# Fitting an antibody to the glycine cleavage system H protein

How do you grip a surface that is acidic in some places, oily in others, and carries a lysine on a loop in between? That is the problem posed by this site on the glycine cleavage system H protein from the Terrabacteria group. Its charged groups are comfortable in water, so a binder has to offer them something in return for covering them.

The target sequence: MASAAGDSVRVGITEFAQDQLGDVVFVELPEVGKQVSAGDVFGEVESTKSVSELYAPLDGEVAAVNDAVVESPELINSDPYGEGWLIELKVADPATVEGLLDADAYQALTAG

The starting antibody Fv: VH: EVQLVQSGPELKKPGASVKVSCKASGYTFTRGFINWVRQAPGQGLEWMGWIIVANSKTTYADDFKGRFVFSLDTSVSTAYLQISSLKAEDTAVYYCERMMRGSNWGQGTLVTVSS VL: DIQVTQSPSSLSASVGDRVTITCITSTDVNNFLNWYQQKPGKVPKLLISGASKLQPGVPSRFSGSGSGTDFTLTISSLQPEDVATYYCLQTDDDPFTFGQGTKVEIK

All structures and binding changes here are predictions from computation, not laboratory observations. Numbering runs sequentially along each chain. Antibody residues are labelled heavy or light, and the rest belong to the target.

In the starting model, the target's T48–K49 loop sits between the two chains, with K49 salt-bridged to light D92. The heavy chain covers V25 and F26 and meets the acids D23, E44 and E46. Each variant is built on the best design so far and compared with it.

## 1. Light F32I

Per the model, light F32I probably does not alter affinity. The phenylalanine in CDR-L1 rests against Q20, K49 and S50, while isoleucine reaches only K49. The ring's extra coverage seems to be worth little. The starting design stays.

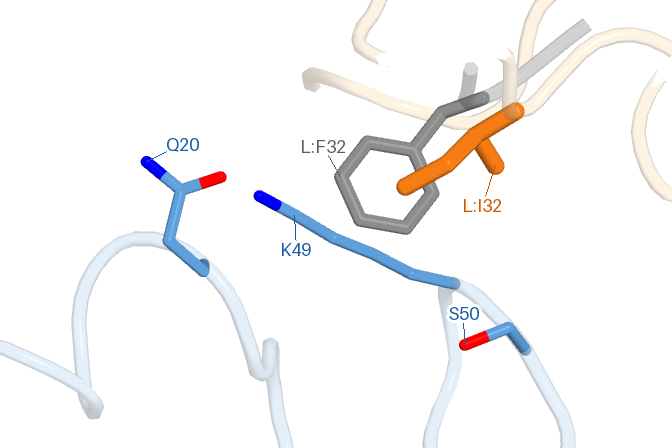
Light F32I near target Q20, K49 and S50, with the old side chain gray, the new one orange and target residues blue. Dashes in these pictures mark polar contacts in a single prediction; the text goes by what most predictions agree on, which may be fewer bonds.

## 2. Heavy M100H

Carrying heavy M100H, the modelled complex appears more stable. Methionine in CDR-H3 lies along E46, K49, S50 and V51. Histidine nestles against T48, K49 and S50 and hydrogen-bonds to the backbone of T48 and K49. Elsewhere, heavy A54 comes into contact with P73.

A loop often leaves backbone groups unpaired, and a polar ring can satisfy them far better than methionine can. That plausibly explains the gain. M100H is carried forward.

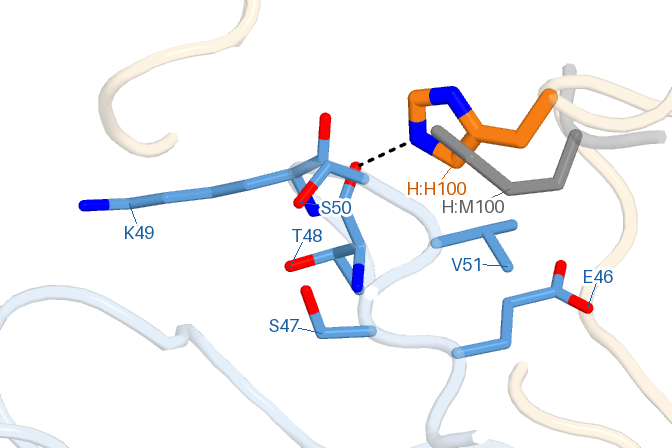
Heavy M100H beside the target stretch from E46 to V51.

## 3. Heavy K57M

The thing to know about heavy K57M is that it leaves the predicted interaction about the same. The CDR-H2 lysine forms a salt bridge with D23, and methionine merely leans on that residue. The bridge may earn little beyond the cost of shedding water from its charges. Lysine stays.

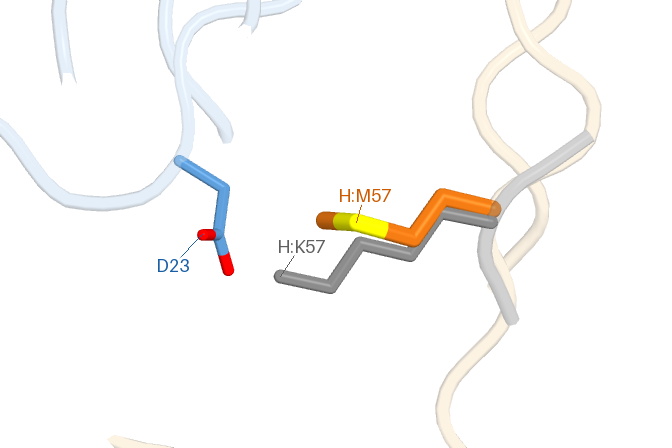
Heavy K57M next to target D23.

## 4. Heavy G32R

Heavy G32R is predicted to be an affinity-reducing substitution. The CDR-H1 glycine only grazes V25, F26 and E46, whereas arginine lies against F26 and forms a salt bridge with E46.

The neighbours shift, however. Heavy H100 trades its packing against T48 for contacts with E46, V51 and the S47 backbone, while heavy A54 and N55 lose packing against P73 and E74. Accommodating so large a residue probably costs more than the bridge returns, and glycine stays.

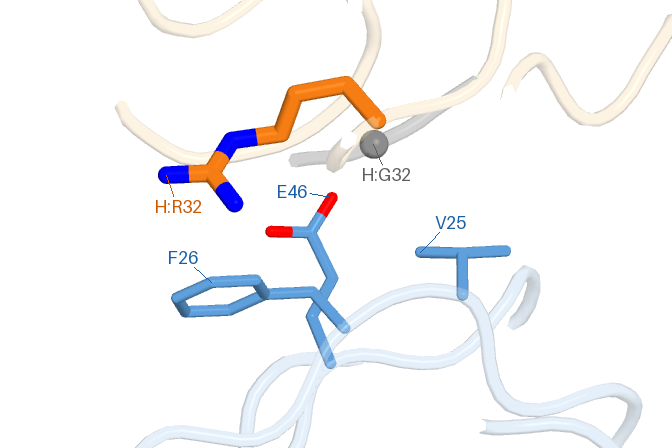
Heavy G32R with target V25, F26 and E46.

## 5. Heavy R31Y

The model suggests that heavy R31Y makes little difference to affinity. Both side chains sit against F26 from CDR-H1. Heavy G32 gains a backbone hydrogen bond with V25, and heavy R101 loses touch with V51. An aromatic partner for F26 offers no evident advantage, so the substitution is dropped.

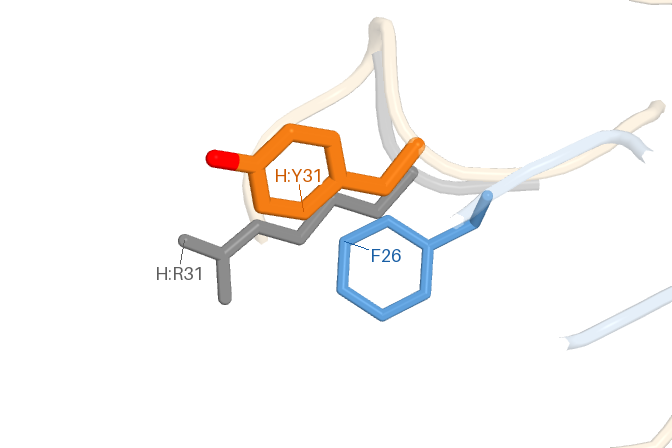
Heavy R31Y against target F26.

## 6. Heavy F33V

With heavy F33V, the computed complex appears less stable. Valine still touches V25 and T48 from CDR-H1, but the antibody shifts on the target. Heavy I52 moves against D23 and T48, and heavy M99 against T48. Meanwhile heavy W50 loses D23, heavy A54 loses P73, and heavy N55 loses its hydrogen bond to E74.

The ring's bulk probably sets how the heavy chain is seated. Phenylalanine is retained.

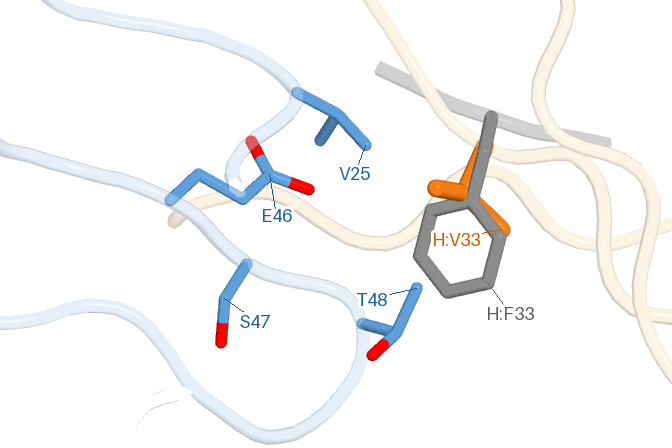
Heavy F33V with target V25, E46, S47 and T48.

## 7. Heavy A54I

Heavy A54I strengthens the predicted interaction. Alanine in CDR-H2 reaches only P73, and isoleucine extends the contact to E71. A proline ring and the carbon stem of a glutamate both offer nonpolar surface, and the larger side chain likely buries more of it. A54I joins M100H in the best design so far.

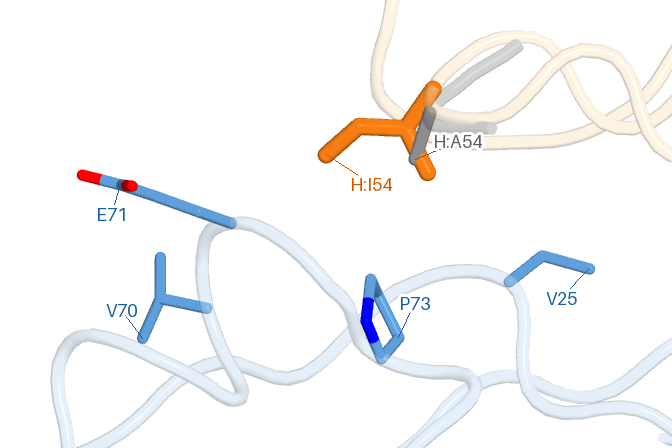
Heavy A54I among target V25, V70, E71 and P73.

## 8. Heavy R31H

In the model, heavy R31H is an affinity-neutral substitution. Histidine takes over arginine's contact with F26, as tyrosine does. The position seems to need neither a long side chain nor a firm positive charge. This variant is not adopted.

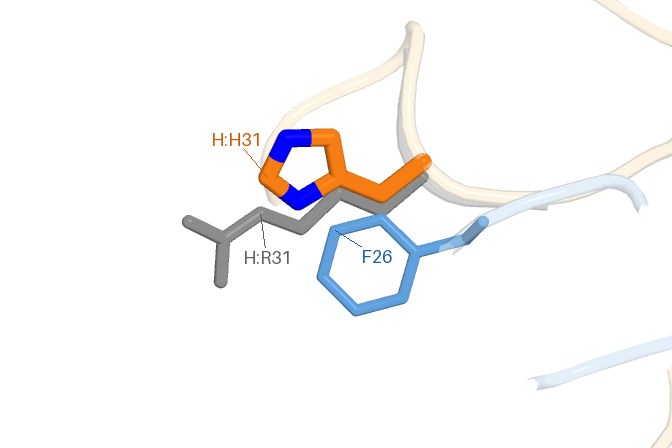
Heavy R31H beside target F26.

## 9. Heavy G32S and light F32N

Together, heavy G32S and light F32N probably leave affinity unchanged, according to the model. Serine just brushes V25, and asparagine replaces the ring's packing against K49 with glancing contact at K49 and S50. Heavy I52 picks up T48, and light T91 gains a hydrogen bond to the K49 backbone.

Each substitution could be harmless, or their effects could cancel. Neither is kept.

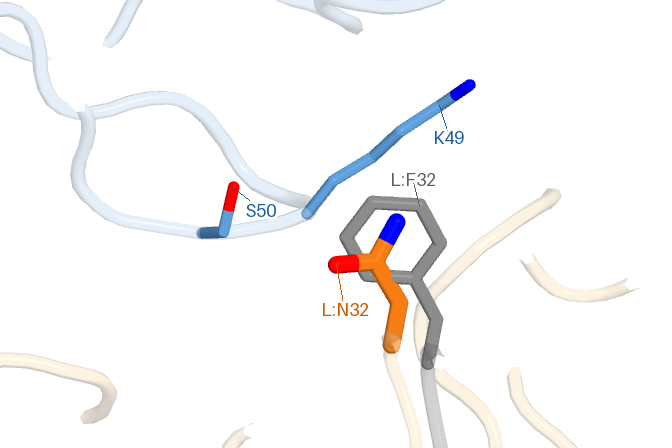
Light F32N near target K49 and S50.

## 10. Heavy T30N

Carrying heavy T30N, the modelled complex appears much less stable. The CDR-H1 threonine hardly meets V25, asparagine makes no lasting contact, and heavy N55 loses its packing against E74. These small changes do not explain so large a drop. Threonine may help shape its own loop, and it stays.

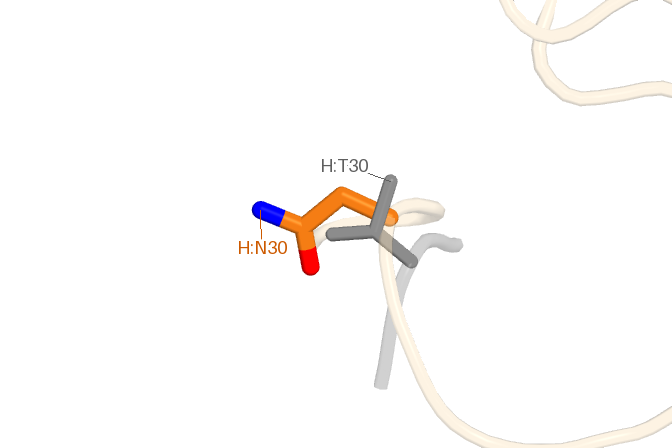
Heavy T30N, with no target residue close enough to draw.

## 11. Light D94L

Light D94L weakens the predicted interaction. The CDR-L3 aspartate sits near the target's D23, so removing it might seem to relieve repulsion. But leucine finds no stable partner, and packing is lost between heavy W50 and D23, heavy N55 and E74, and light F96 and T48. A new salt bridge from heavy R31 to E44 does not compensate.

The aspartate may support the local structure, or leucine may simply suit the spot poorly. Aspartate remains.

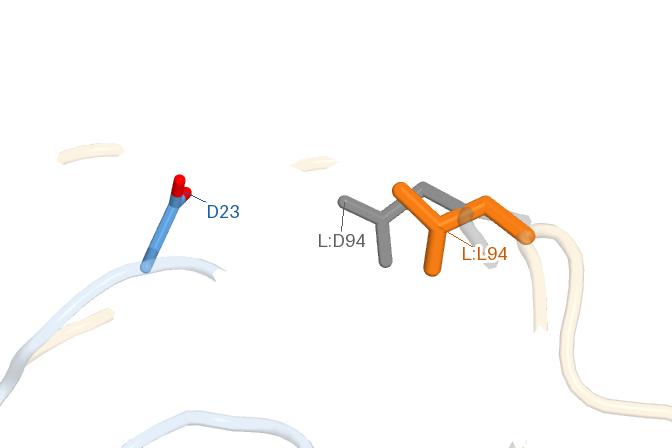
Light D94L near target D23.

## 12. Heavy R101W

Heavy R101W is computed to reduce affinity. The CDR-H3 arginine forms salt bridges with E44 and E46 and touches V51. Tryptophan lies against E44 and V51 but cannot pair with their neighbouring negative charge or with that of E44 itself. Heavy H100 also loses its hold on T48 and heavy N55 its packing against E74, although light F32 gains S50.

This acidic patch appears to prefer a positive charge to aromatic bulk, so arginine stays.

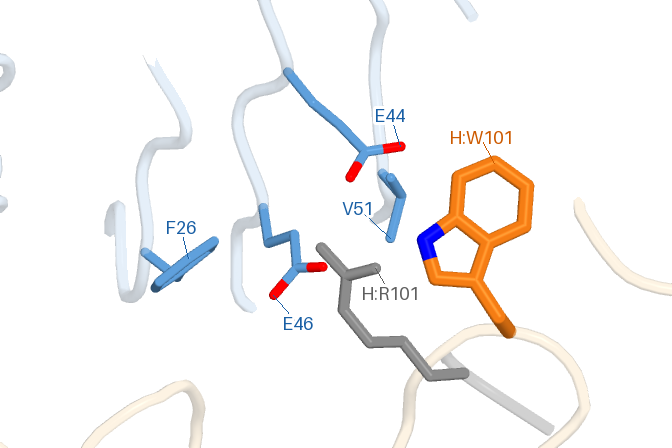
Heavy R101W with target F26, E44, E46 and V51.

## 13. Heavy R31H and light T91Y

Per the model, heavy R31H with light T91Y probably boosts affinity. Histidine keeps the F26 contact. In CDR-L3, threonine by now only skims K49, whereas tyrosine presses against it. Heavy R101 adds packing with E46, while heavy H100 loses its hydrogen bond to the K49 backbone and light F96 loses T48.

R31H alone is neutral on this same background, which points to T91Y, although the two could cooperate. The ring likely helps by covering the lysine's long carbon chain. Both substitutions are carried forward.

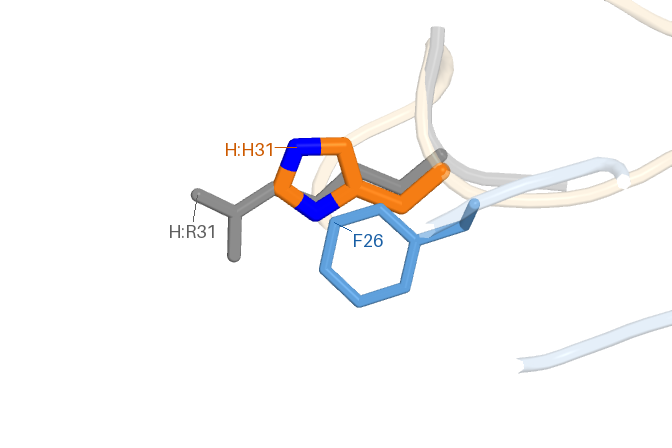
Heavy R31H alongside target F26.

## 14. Light F32Q

With light F32Q, the modelled complex appears as stable as the best design so far. Glutamine preserves the contact with K49, and light N30 gains a hydrogen bond to Q20. Here again the position does not seem to require a ring. With no gain, phenylalanine stays.

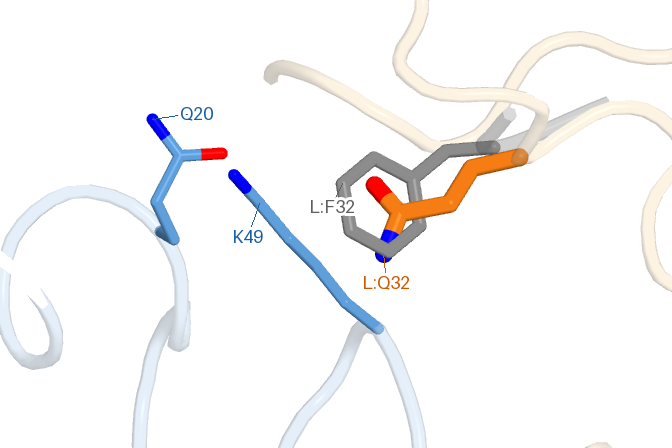
Light F32Q with target Q20 and K49.

## 15. Light N30S

Light N30S leaves the predicted interaction essentially alone. The CDR-L1 asparagine has no consistent target contact, and serine only brushes Q20. This edge of the interface probably contributes little, and the substitution is not kept.

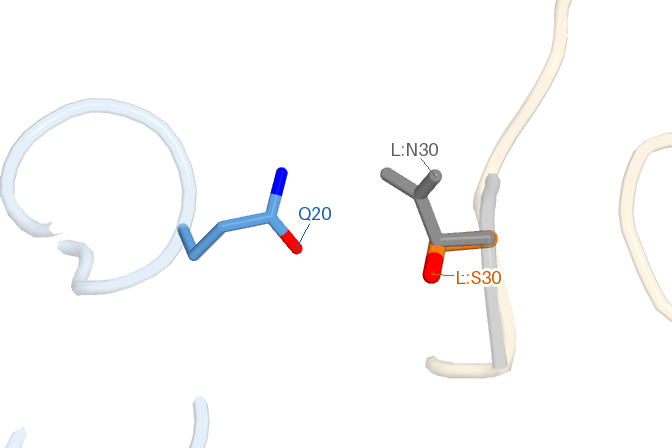
Light N30S near target Q20.

## 16. Light Y91W

Light Y91W is a strongly affinity-reducing substitution in the model. Tryptophan contacts K49 just as tyrosine does, so the contacts alone do not explain the loss. The wider double ring may fit badly where the target loop meets the two chains. Tyrosine is retained.

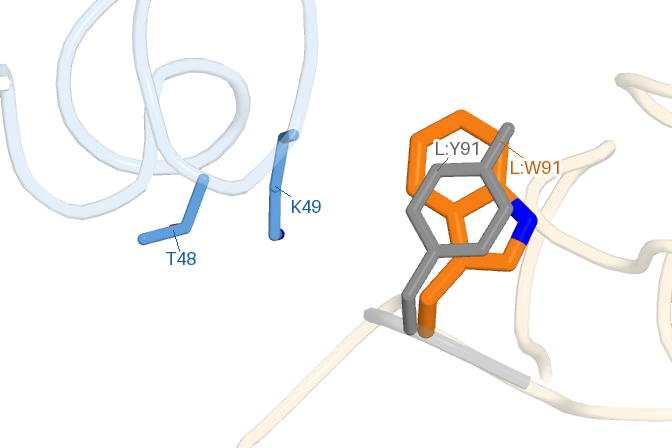
Light Y91W beside target T48 and K49.

## 17. Light Y91L

The model indicates that light Y91L probably does not change affinity. Leucine also lies against K49. Light F96 regains T48, and heavy R101 exchanges packing with E46 for packing with F26.

Aromaticity thus looks optional. Taken with threonine and tryptophan, this suggests that the position favors enough nonpolar surface to cover the lysine, within a size limit. Tyrosine stays.

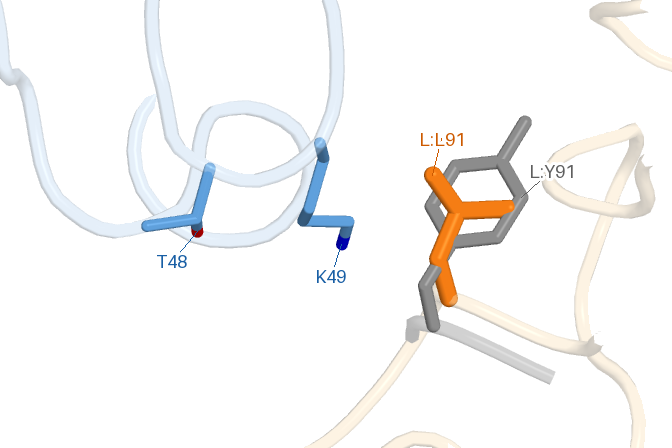
Light Y91L beside target T48 and K49.

## 18. Heavy I34M and light N31D

Carrying heavy I34M and light N31D, the computed complex appears about as stable as before. Neither position, in CDR-H1 and CDR-L1 respectively, holds a contact with the target before or after substitution, which fits the lack of effect. Neither is adopted.

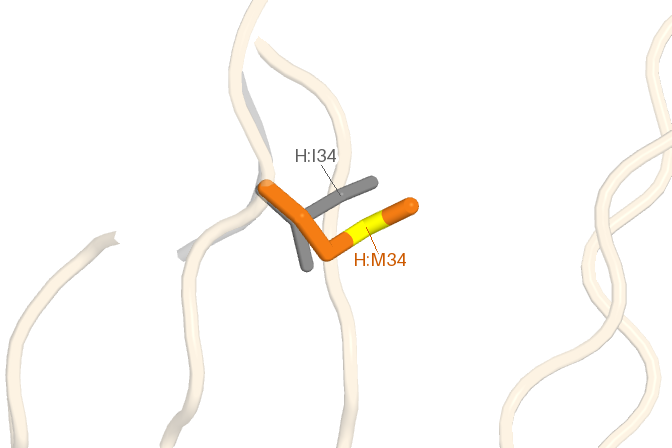
Heavy I34M, with no target residue near enough to show.

## The resulting design

The best design overall comes from variant 13 and carries heavy R31H, A54I and M100H with light T91Y. It is predicted to bind far better than the starting antibody, and its modelled interface is a confident one.

The final sequence: VH: EVQLVQSGPELKKPGASVKVSCKASGYTFTHGFINWVRQAPGQGLEWMGWIIVINSKTTYADDFKGRFVFSLDTSVSTAYLQISSLKAEDTAVYYCERMHRGSNWGQGTLVTVSS VL: DIQVTQSPSSLSASVGDRVTITCITSTDVNNFLNWYQQKPGKVPKLLISGASKLQPGVPSRFSGSGSGTDFTLTISSLQPEDVATYYCLQYDDDPFTFGQGTKVEIK

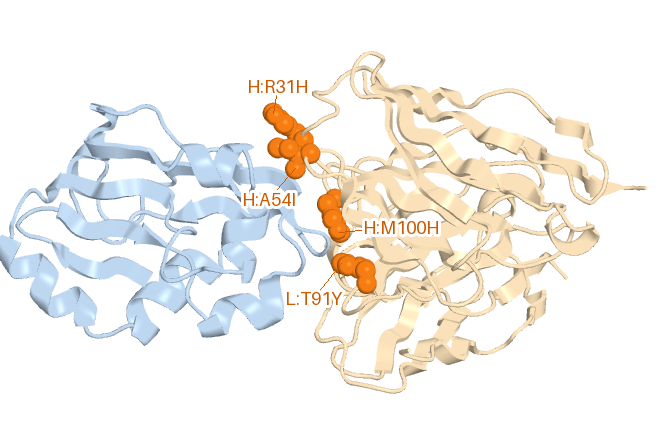
The whole final complex, with the target pale blue, the antibody pale orange and the side chains that differ from the start as orange spheres.

## What this target wants

The predictions favor a close, chemically matched fit around the target's T48–K49 loop. That means histidine at heavy 100 to hydrogen-bond with the backbone, and tyrosine or leucine at light 91 to cover K49. Light D92 supplies the lysine's charge partner, though it is never varied here.

Around that core, the model prefers the ring of heavy F33 over V25 and T48, the positive charge of heavy R101 at E44 and E46, and a larger nonpolar residue such as isoleucine at heavy 54 against E71 and P73. Heavy 31, heavy 57 and light 30 and 32 tolerate the alternatives tried.

The predictions discourage oversized residues such as arginine at heavy 32 or tryptophan at light 91, shrinking heavy F33, and trading the charge of heavy R101 for bulk. They also favor keeping heavy T30 and light D94, despite their scant direct contact. Finally, most of the variants predicted to bind more weakly disturb the contact between heavy N55 and E74, so it is worth preserving, even though it may be a sign of good seating rather than its cause.